The target is a bacterial oxidoreductase with this sequence: MPSSPEPWLLAFPDLRSVMTESIYEAAGGADGMLRLADAWHQRVLADPVVSHAFSHGFREDHTERLGAYLGEALGGPQAFTGSMSTESDVVRMHSGQGREEEMDRLALVAWDEALSDCGLTDDPRLAATLHSYFADAIRRMGEHNDDSDTVPEGLPLEVWTWDSSGSAGSGS

The starting design is a 69-residue minibinder: MSEEESLERENEELAALYEEYRAISLALARRYYNLPKKDPEERKKIMAQMKEAEDEMFRRMEEIRRKYQ

Backbone model:
């Protein structure tokens, strides 16, 4: 949140005086996203099962790219799609790799551990929302697991709000 | 009950649910990593239990949100 209210908010008294903080801001903004991405990455690389998902390559800037992606997906600036890559490319990169449900489930466990590493579990509503986000992201990344050539061009990067966790397509 | 009170109660219920789930999930993960390497049936059982815990958490999250609509 800014350290002082914006002047235009003070000039419009009939507007709602409360600005809803994004998930991104609640999680610590760009620095928070980098810390979370790094914490998850460290746990994944150390995991004897999940680390196989990285056996085909690891970009030097993977943590920065993940932080930008998370930030954009959680209501922050378009740091990923604005200058780095596309959602279609991300889905394609995760497709055709022989991913297994075991790897996905343990990657989600690593995410919950990373949330704790970063102190985000001190706010349980935030932690539950971030868990739901990542569970849904794993599901979406697996939709084309059999063949990366089936990934359509132009997929939008889904941006989450606080309401997304209760209505995500994971209710199956 | 006010809109503020309703949101607070919803958030409290969701928080308690996530903490319950997290405790279960971490305990299952600990069992998984302590297994002997030649125990594929127990590995499969633990993965199924982890899936059931997550499915139950999402089911209950949806119920909580409907309660406070």
């Amino acid at each position: 949140m800014p350290s002082s209210p914006e002047p235009w908010l003070l000039a419009f008294p009939d507007l709602r005086s409360v600005m809803t903080e994004s998930i991104y801001e609640a999680a610590g903004g760009a620095d928070g996203m980098l810390r979370l991405a790094d914490a998850w990455h460290q746990r994944v690389l150390a995991d004897p099962v999940v680390s196989h998902a990285f056996s085909h390559g690891f970009r030097e800037d993977h943590t920065e790219r993940l932080g930008a992606y998370l930030g954009e997906a959680l209501g922050g600036p378009q740091a990923f799609t604005g200058s780095m890559s596309t959602e279609s490319d991300v889905v394609r990169m995760h497709s055709g790799q022989g991913r297994e449900e075991e790897m996905d489930r343990l990657a989600l466990v690593a995410w919950d551990e990373a949330l704790s590493d970063c102190g985000l579990t001190d706010d349980p509503r935030l932690a539950a929302t971030l868990h739901s986000y990542f569970a849904d992201a794993i599901r979406r990344m697996g939709e084309h697991n059999d063949d990366s050539d089936t990934v359509p061009e132009g997929l939008p990067l889904e941006v989450w709000t606080w309401d997304s966790s209760g209505s995500a397509g994971s209710g199956s | 009950m006010s809109e503020e009170e309703s949101l607070e109660r919803e958030n409290e219920e969701l928080a308690a649910l996530y903490e319950e789930y997290r405790a279960i999930s971490l305990a299952l993960a600990r069992r998984y990593y302590n297994l002997p390497k030649k125990d594929p049936e127990e590995r499969k059982k633990i993965m199924a239990q982890m899936k059931e815990a997550e499915d139950e958490m999402f089911r209950r999250m949806e119920e909580i949100r409907r309660k406070y609509q």

Two binder helices lie across a mostly helical site. The target offers nonpolar surface at Val49, Leu106, Val109, Pro124, Ala127 and Ala128, alongside His131 and charged residues such as Asp47, Glu102, Arg105, Asp112 and Glu113. Every structure and binding effect here comes from a prediction model, not a laboratory test.

How does predicted binding shift, if at all, with L26P+A29L+Y32T? Binder Leu26 rests on target Glu113, Ala29 on Val109, and Tyr32 on Val49, Leu106 and Glu102, which it also hydrogen-bonds. It shifts sharply downward, and no reliable pose emerges. Proline probably disrupts the helix, though a bulkier position 29 or a missing ring could also matter.

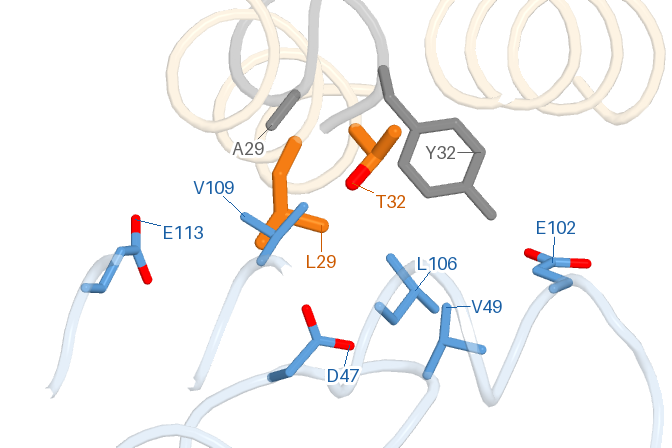
A29L and Y32T near target Val49, Glu102, Leu106 and Val109, with old side chains gray, new ones orange and target residues blue. In every panel, a dashed line is a polar contact in that particular model; the text follows the consensus of the predictions, so the two can differ.

True or false: K51G+E54R+M61L is predicted to bind less tightly than the current lead, the starting design? Binder Lys51 leans on target Arg105, Glu54 grazes Arg105 and His131, and Met61 grazes Ser132. True, by a wide margin. The pose shifts, Gly51 loses contact, Leu61 meets target Arg125, and Arg54 reaches Ser132, close to Arg139. Charge repulsion and a helix loosened by glycine may both contribute.

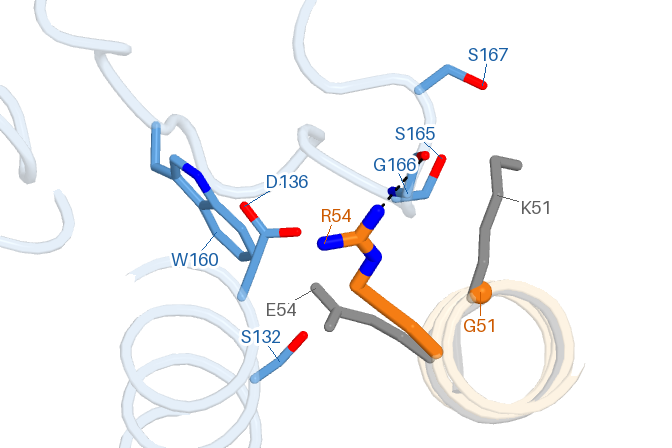
E54R and K51G near target Ser132, Asp136 and Ser165, with the old binder laid onto the new pose.

What effect does R22H+L26M+D55K have? Binder Arg22 touches target Thr121, Leu26 touches Glu113, and Asp55 has no steady partner. Predicted binding suffers greatly. His22 hydrogen-bonds to the target's Asp112 backbone and Met26 still meets Glu113, but contacts with Val109, Leu106 and Glu102 are lost elsewhere, suggesting a poorer fit along the helix.

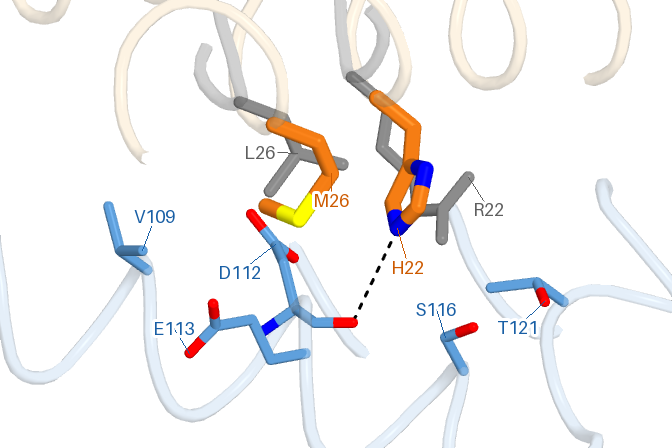
R22H and L26M near target Asp112, Glu113 and Thr121.

Would the binder fare better or worse after Y18F+L26Q+E54F? Binder Tyr18 hydrogen-bonds to target Asp112 and lies against Ala127, Ala128 and His131, while Leu26 meets Glu113 and Glu54 skims His131. Far worse, the model predicts. It finds no trustworthy pose, so contacts cannot single out a cause.

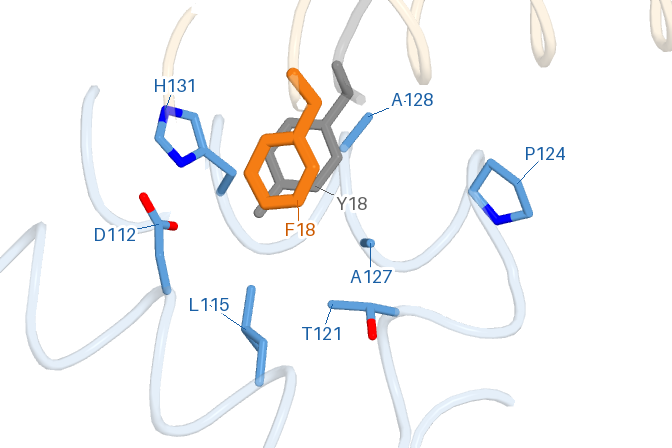
Y18F near target Asp112, Ala127, Ala128 and His131.

Is the E19A+R22L+Y33Q mutant a better binder than the current lead? Binder Glu19 brushes target Thr121, Arg22 rests on it, and Tyr33 hydrogen-bonds to Asp47 while covering Pro48 and Leu106. No, it is predicted to be much poorer. The pose moves, Leu22 meets target Asp112, and Ala19 and Gln33 find no lasting partner. Losing the hold near Asp47 may be part of the cost.

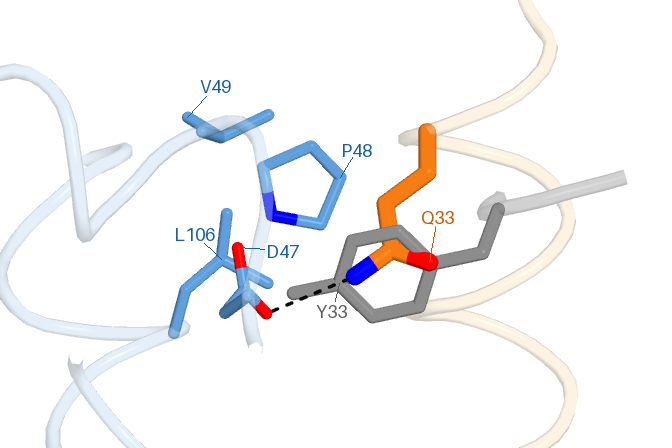
Y33Q near target Asp47, Pro48 and Leu106.

Where does Y18F+M57F stand against the current lead? Binder Tyr18 bonds to target Asp112 beside His131, which Met57 also touches. Ahead in predicted binding, so it becomes the current lead. Phe18 gives up the hydrogen bond but lies against target Asp112, Ala127 and His131, and Phe57 covers Ala128 and His131. Binder Arg22 also gains a salt bridge to target Glu113. Aromatic rings plausibly suit this alanine and histidine surface, though the edits share the credit.

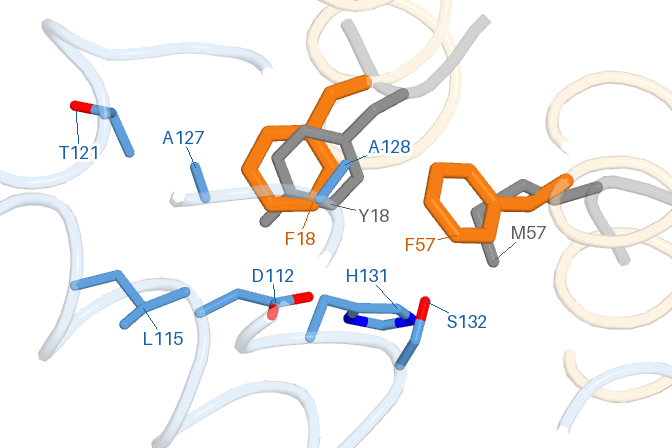
Y18F and M57F near target Asp112, Ala127, Ala128 and His131.

Which way does binding move with N11D+E54F? In the current lead, binder Asn11 touches target Arg125 and Glu54 hydrogen-bonds to His131. Predicted binding moves steeply downward, with no dependable pose. Phenylalanine cannot make that bond and may crowd the interface, but Asp11 could contribute too.

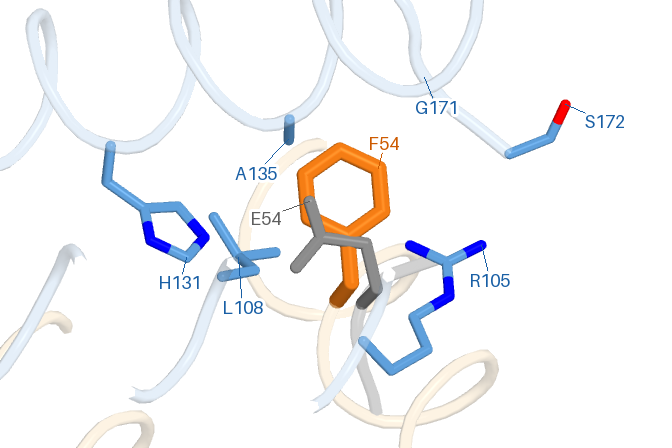
E54F near target Arg105, Leu108, His131 and Ala135.

True or false: K51H+F58L weakens predicted binding? Binder Lys51 rests on target Arg105, and Phe58 on Ser132, Ala135 and Gly169. False; it is roughly equal, and the current lead stays. His51 hydrogen-bonds to target Glu101 and Arg105, while Leu58 makes no steady contact. Either the ring at 58 matters little or the new bonds offset its loss.

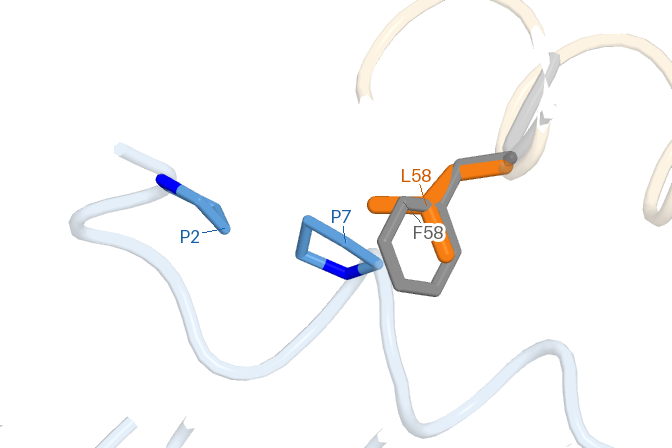
F58L with target Pro2 and Pro7, the old binder laid onto the new pose.

How would you characterise E10M+N11D+E54F? Binder Glu10 forms a salt bridge with target Arg125, Asn11 touches that arginine, and Glu54 bonds to His131. It is strongly unfavourable for predicted binding, and no pose is convincing. Every mutant with Phe54 has behaved this way, which casts suspicion on the ring without isolating it.

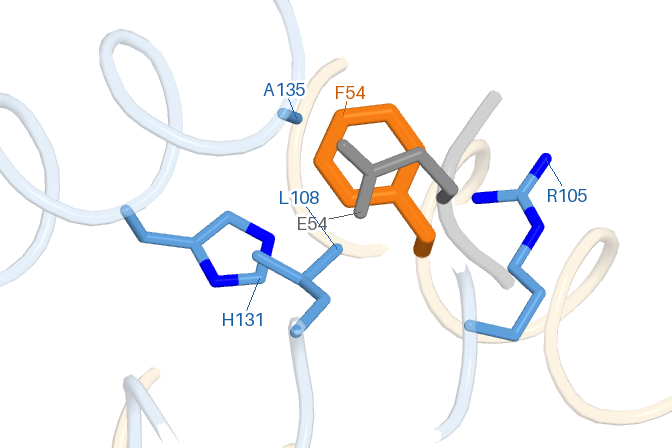
E54F beside target Arg105, His131 and Ala135.

Is binding better or worse after A15L+E54N? Binder Ala15 sits on target Pro124, and Glu54 bonds to His131. Neither; it is expected to be similar, and the edits are not kept. Leu15 stays on target Pro124 and Asn54 preserves the bond to His131, hinting that hydrogen bonding matters more here than negative charge.

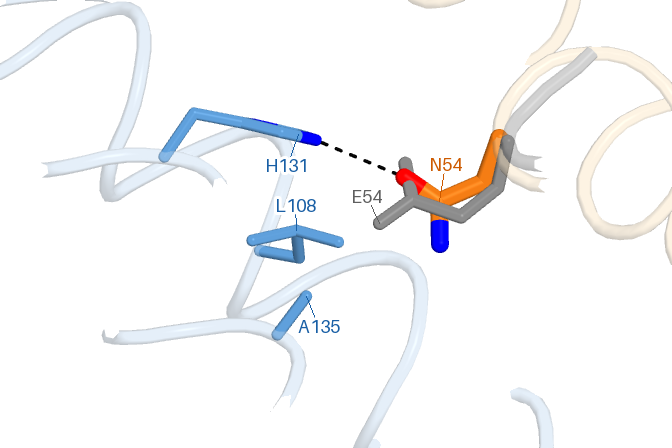
E54N near target Leu108, His131 and Ala135.

Does E10M+N11T make a better binder? Binder Glu10 and Asn11 both engage target Arg125, the former through a salt bridge. No, it is computed to be on par, so the current lead stands. Met10 loses contact and Thr11 moves to target Pro124. The salt bridge seems dispensable, perhaps because water competes for such charges at an interface's edge.

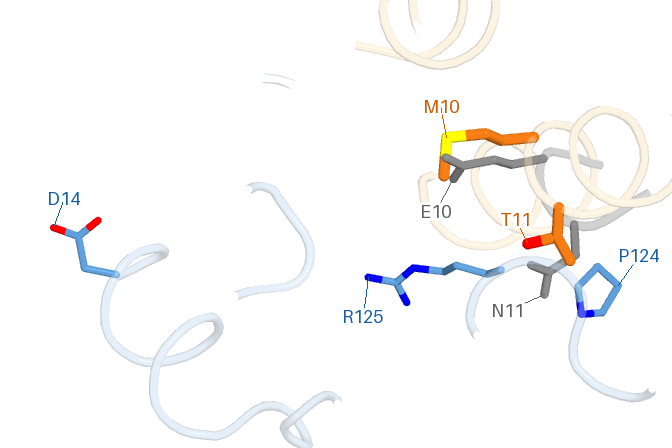
N11T and E10M near target Pro124 and Arg125.

Where does E4R+E54D+E62A place? Binder Glu4 has no steady partner, Glu54 bonds to target His131, and Glu62 brushes Gly166. Behind the current lead in predicted binding. Arg4 only grazes the target, Ala62 has no firm contact, and Asp54 trades target His131 for a salt bridge with Arg105. That may be a poor exchange, and aspartate also favours helices less than glutamate does.

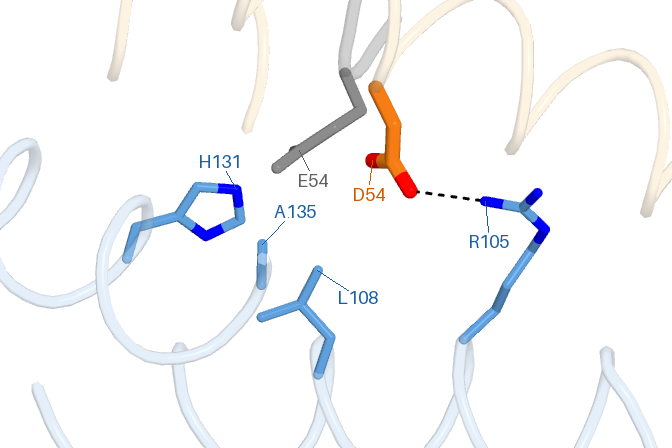
E54D near target Arg105 and His131.

How does binding respond to Y32K+M47Y+K51Y? Binder Tyr32 covers target Val49, Glu102 and Leu106, Met47 lies along Glu101, Glu102 and Arg105, and Lys51 meets Arg105. Predicted binding drops a long way. The new tyrosines hydrogen-bond to target Glu101 and the Glu102 backbone, and Lys32 pairs with Glu102 but abandons Val49 and Leu106. Added polar bonds apparently do not repay the lost nonpolar cover.

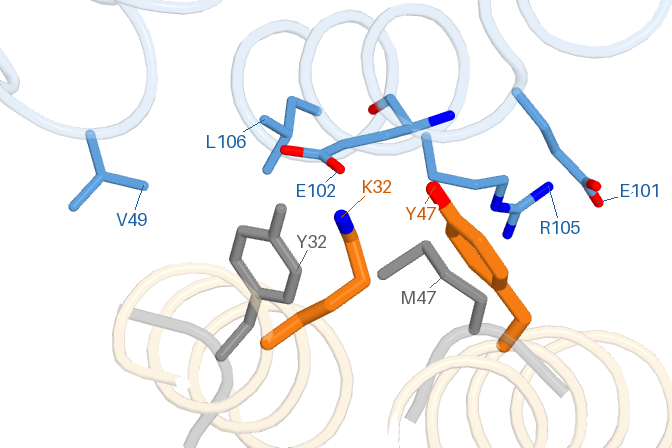
M47Y and Y32K near target Val49, Glu102, Arg105 and Leu106.

True or false: the L26I+E54A mutant is modelled to bind less tightly? Binder Leu26 rests on target Glu113, and Glu54 bonds to His131. True, much less tightly. Ile26 keeps its partner, but Ala54 cannot make the bond, and binder Phe58 leaves target Ser132 and Ala135. The second helix may have lost an anchor, although branched isoleucine could also fit less well.

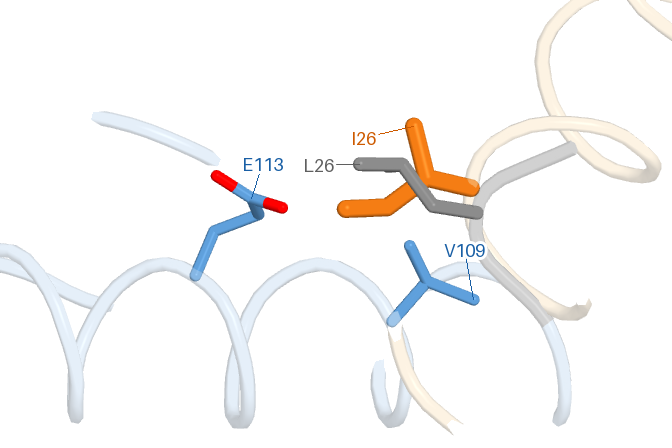
L26I near target Val109 and Glu113.

What does E3V+A15K+E54R do? Binder Glu3 has no lasting contact, Ala15 touches target Pro124, and Glu54 bonds to His131. Predicted binding suffers badly. In a different pose, Lys15 pairs with target Asp122 and Arg54 hydrogen-bonds to Ser132. Both mutants with Arg54 are displaced, so this long, positive side chain probably sits poorly in the original arrangement.

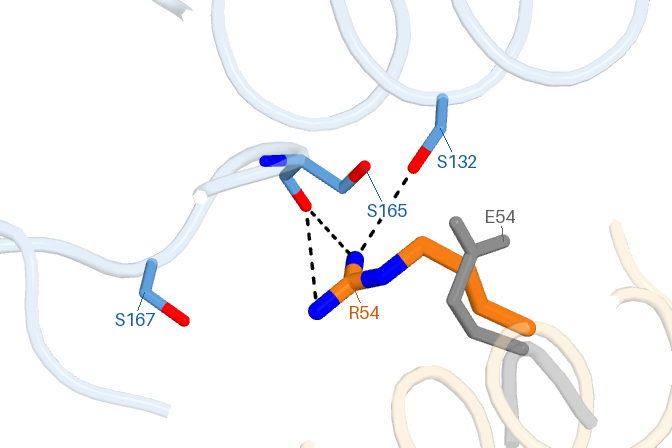
E54R near target Ser132 and Ser165, with the old binder laid onto the new pose.

Would binding be better or worse after Y32F+Y33R+F58D? Binder Tyr32 covers target Val49, Glu102 and Leu106, Tyr33 bonds to Asp47, and Phe58 lies on Ser132 and Ala135. Better, by prediction, and this becomes the current lead. Phe32 keeps the same cover, Arg33 forms salt bridges with target Asp47 and Glu113, and Asp58 has no steady partner. Binder Arg43 regains a salt bridge to target Glu102, while Arg22 loses its own to Glu113. Arginine between acidic residues is a plausible source of the gain, though it is not tested alone.

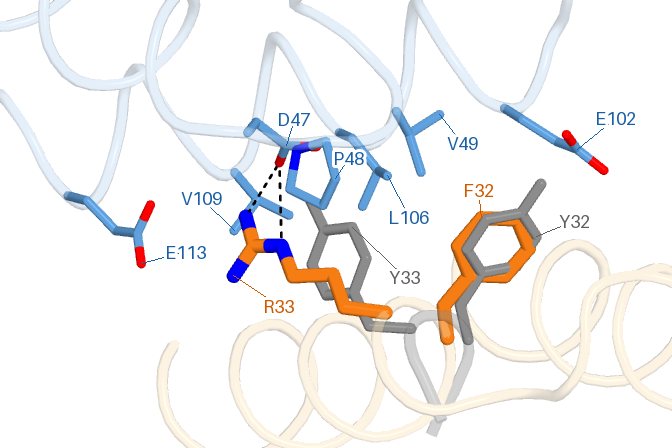
Y33R and Y32F near target Asp47, Val49, Leu106 and Glu113.

Is E3D+Y21F+A29G an improvement? Binder Glu3 has no steady partner, Tyr21 rests on target His131, and Ala29 on Val109. No, predicted binding is on par, and the edits are left behind. Phe21 still meets target His131, suggesting the hydroxyl is unnecessary, while Gly29 merely skims Leu106 and Val109 at no evident cost.

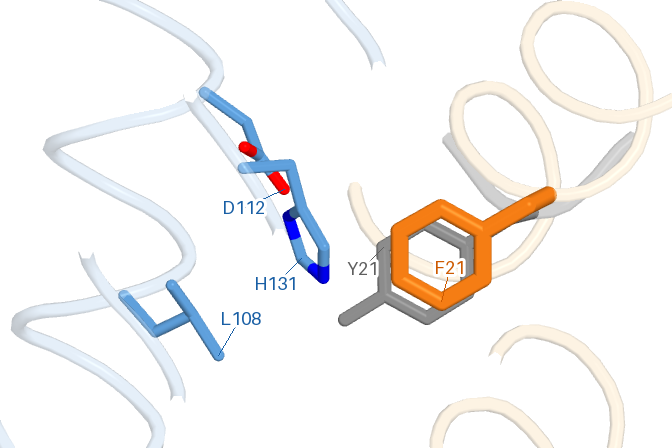
Y21F near target Leu108, Asp112 and His131.

The best design carries Y18F+Y32F+Y33R+M57F+F58D, with a confidently modelled interface and far better predicted binding than the start: MSEEESLERENEELAALFEEYRAISLALARRFRNLPKKDPEERKKIMAQMKEAEDEFDRRMEEIRRKYQ

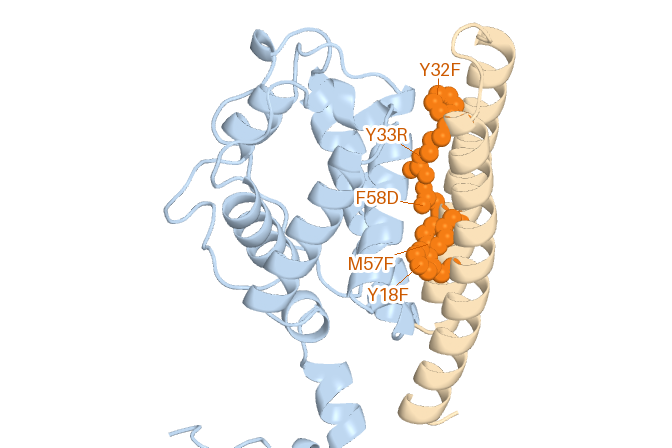
The final complex, with the target pale blue, the binder pale orange and the changed side chains as orange spheres.

The predictions favour aromatic cover on two target patches: binder positions 18, 21 and 57 around Ala127, Ala128 and His131, and position 32 over Val49 and Leu106. Phenylalanine serves at all of these. They also favour arginine at binder 33, between target Asp47 and Glu113, and glutamate or asparagine at 54, hydrogen-bonding to His131. Supporting contacts come from binder Leu26 on target Glu113, a small residue at 29 facing Val109, Met47 along Glu102 and Arg105, and Arg43 and Arg65 paired with Glu102 and Asp163. Binder positions 10 and 58 appear more tolerant.

The predictions disfavour removing the ring at binder 32, replacing Leu26, or putting phenylalanine, arginine, alanine or aspartate at 54, though each of these came with other edits. A new salt bridge is no guarantee of better predicted binding, especially when it costs nonpolar cover or the bond to target His131.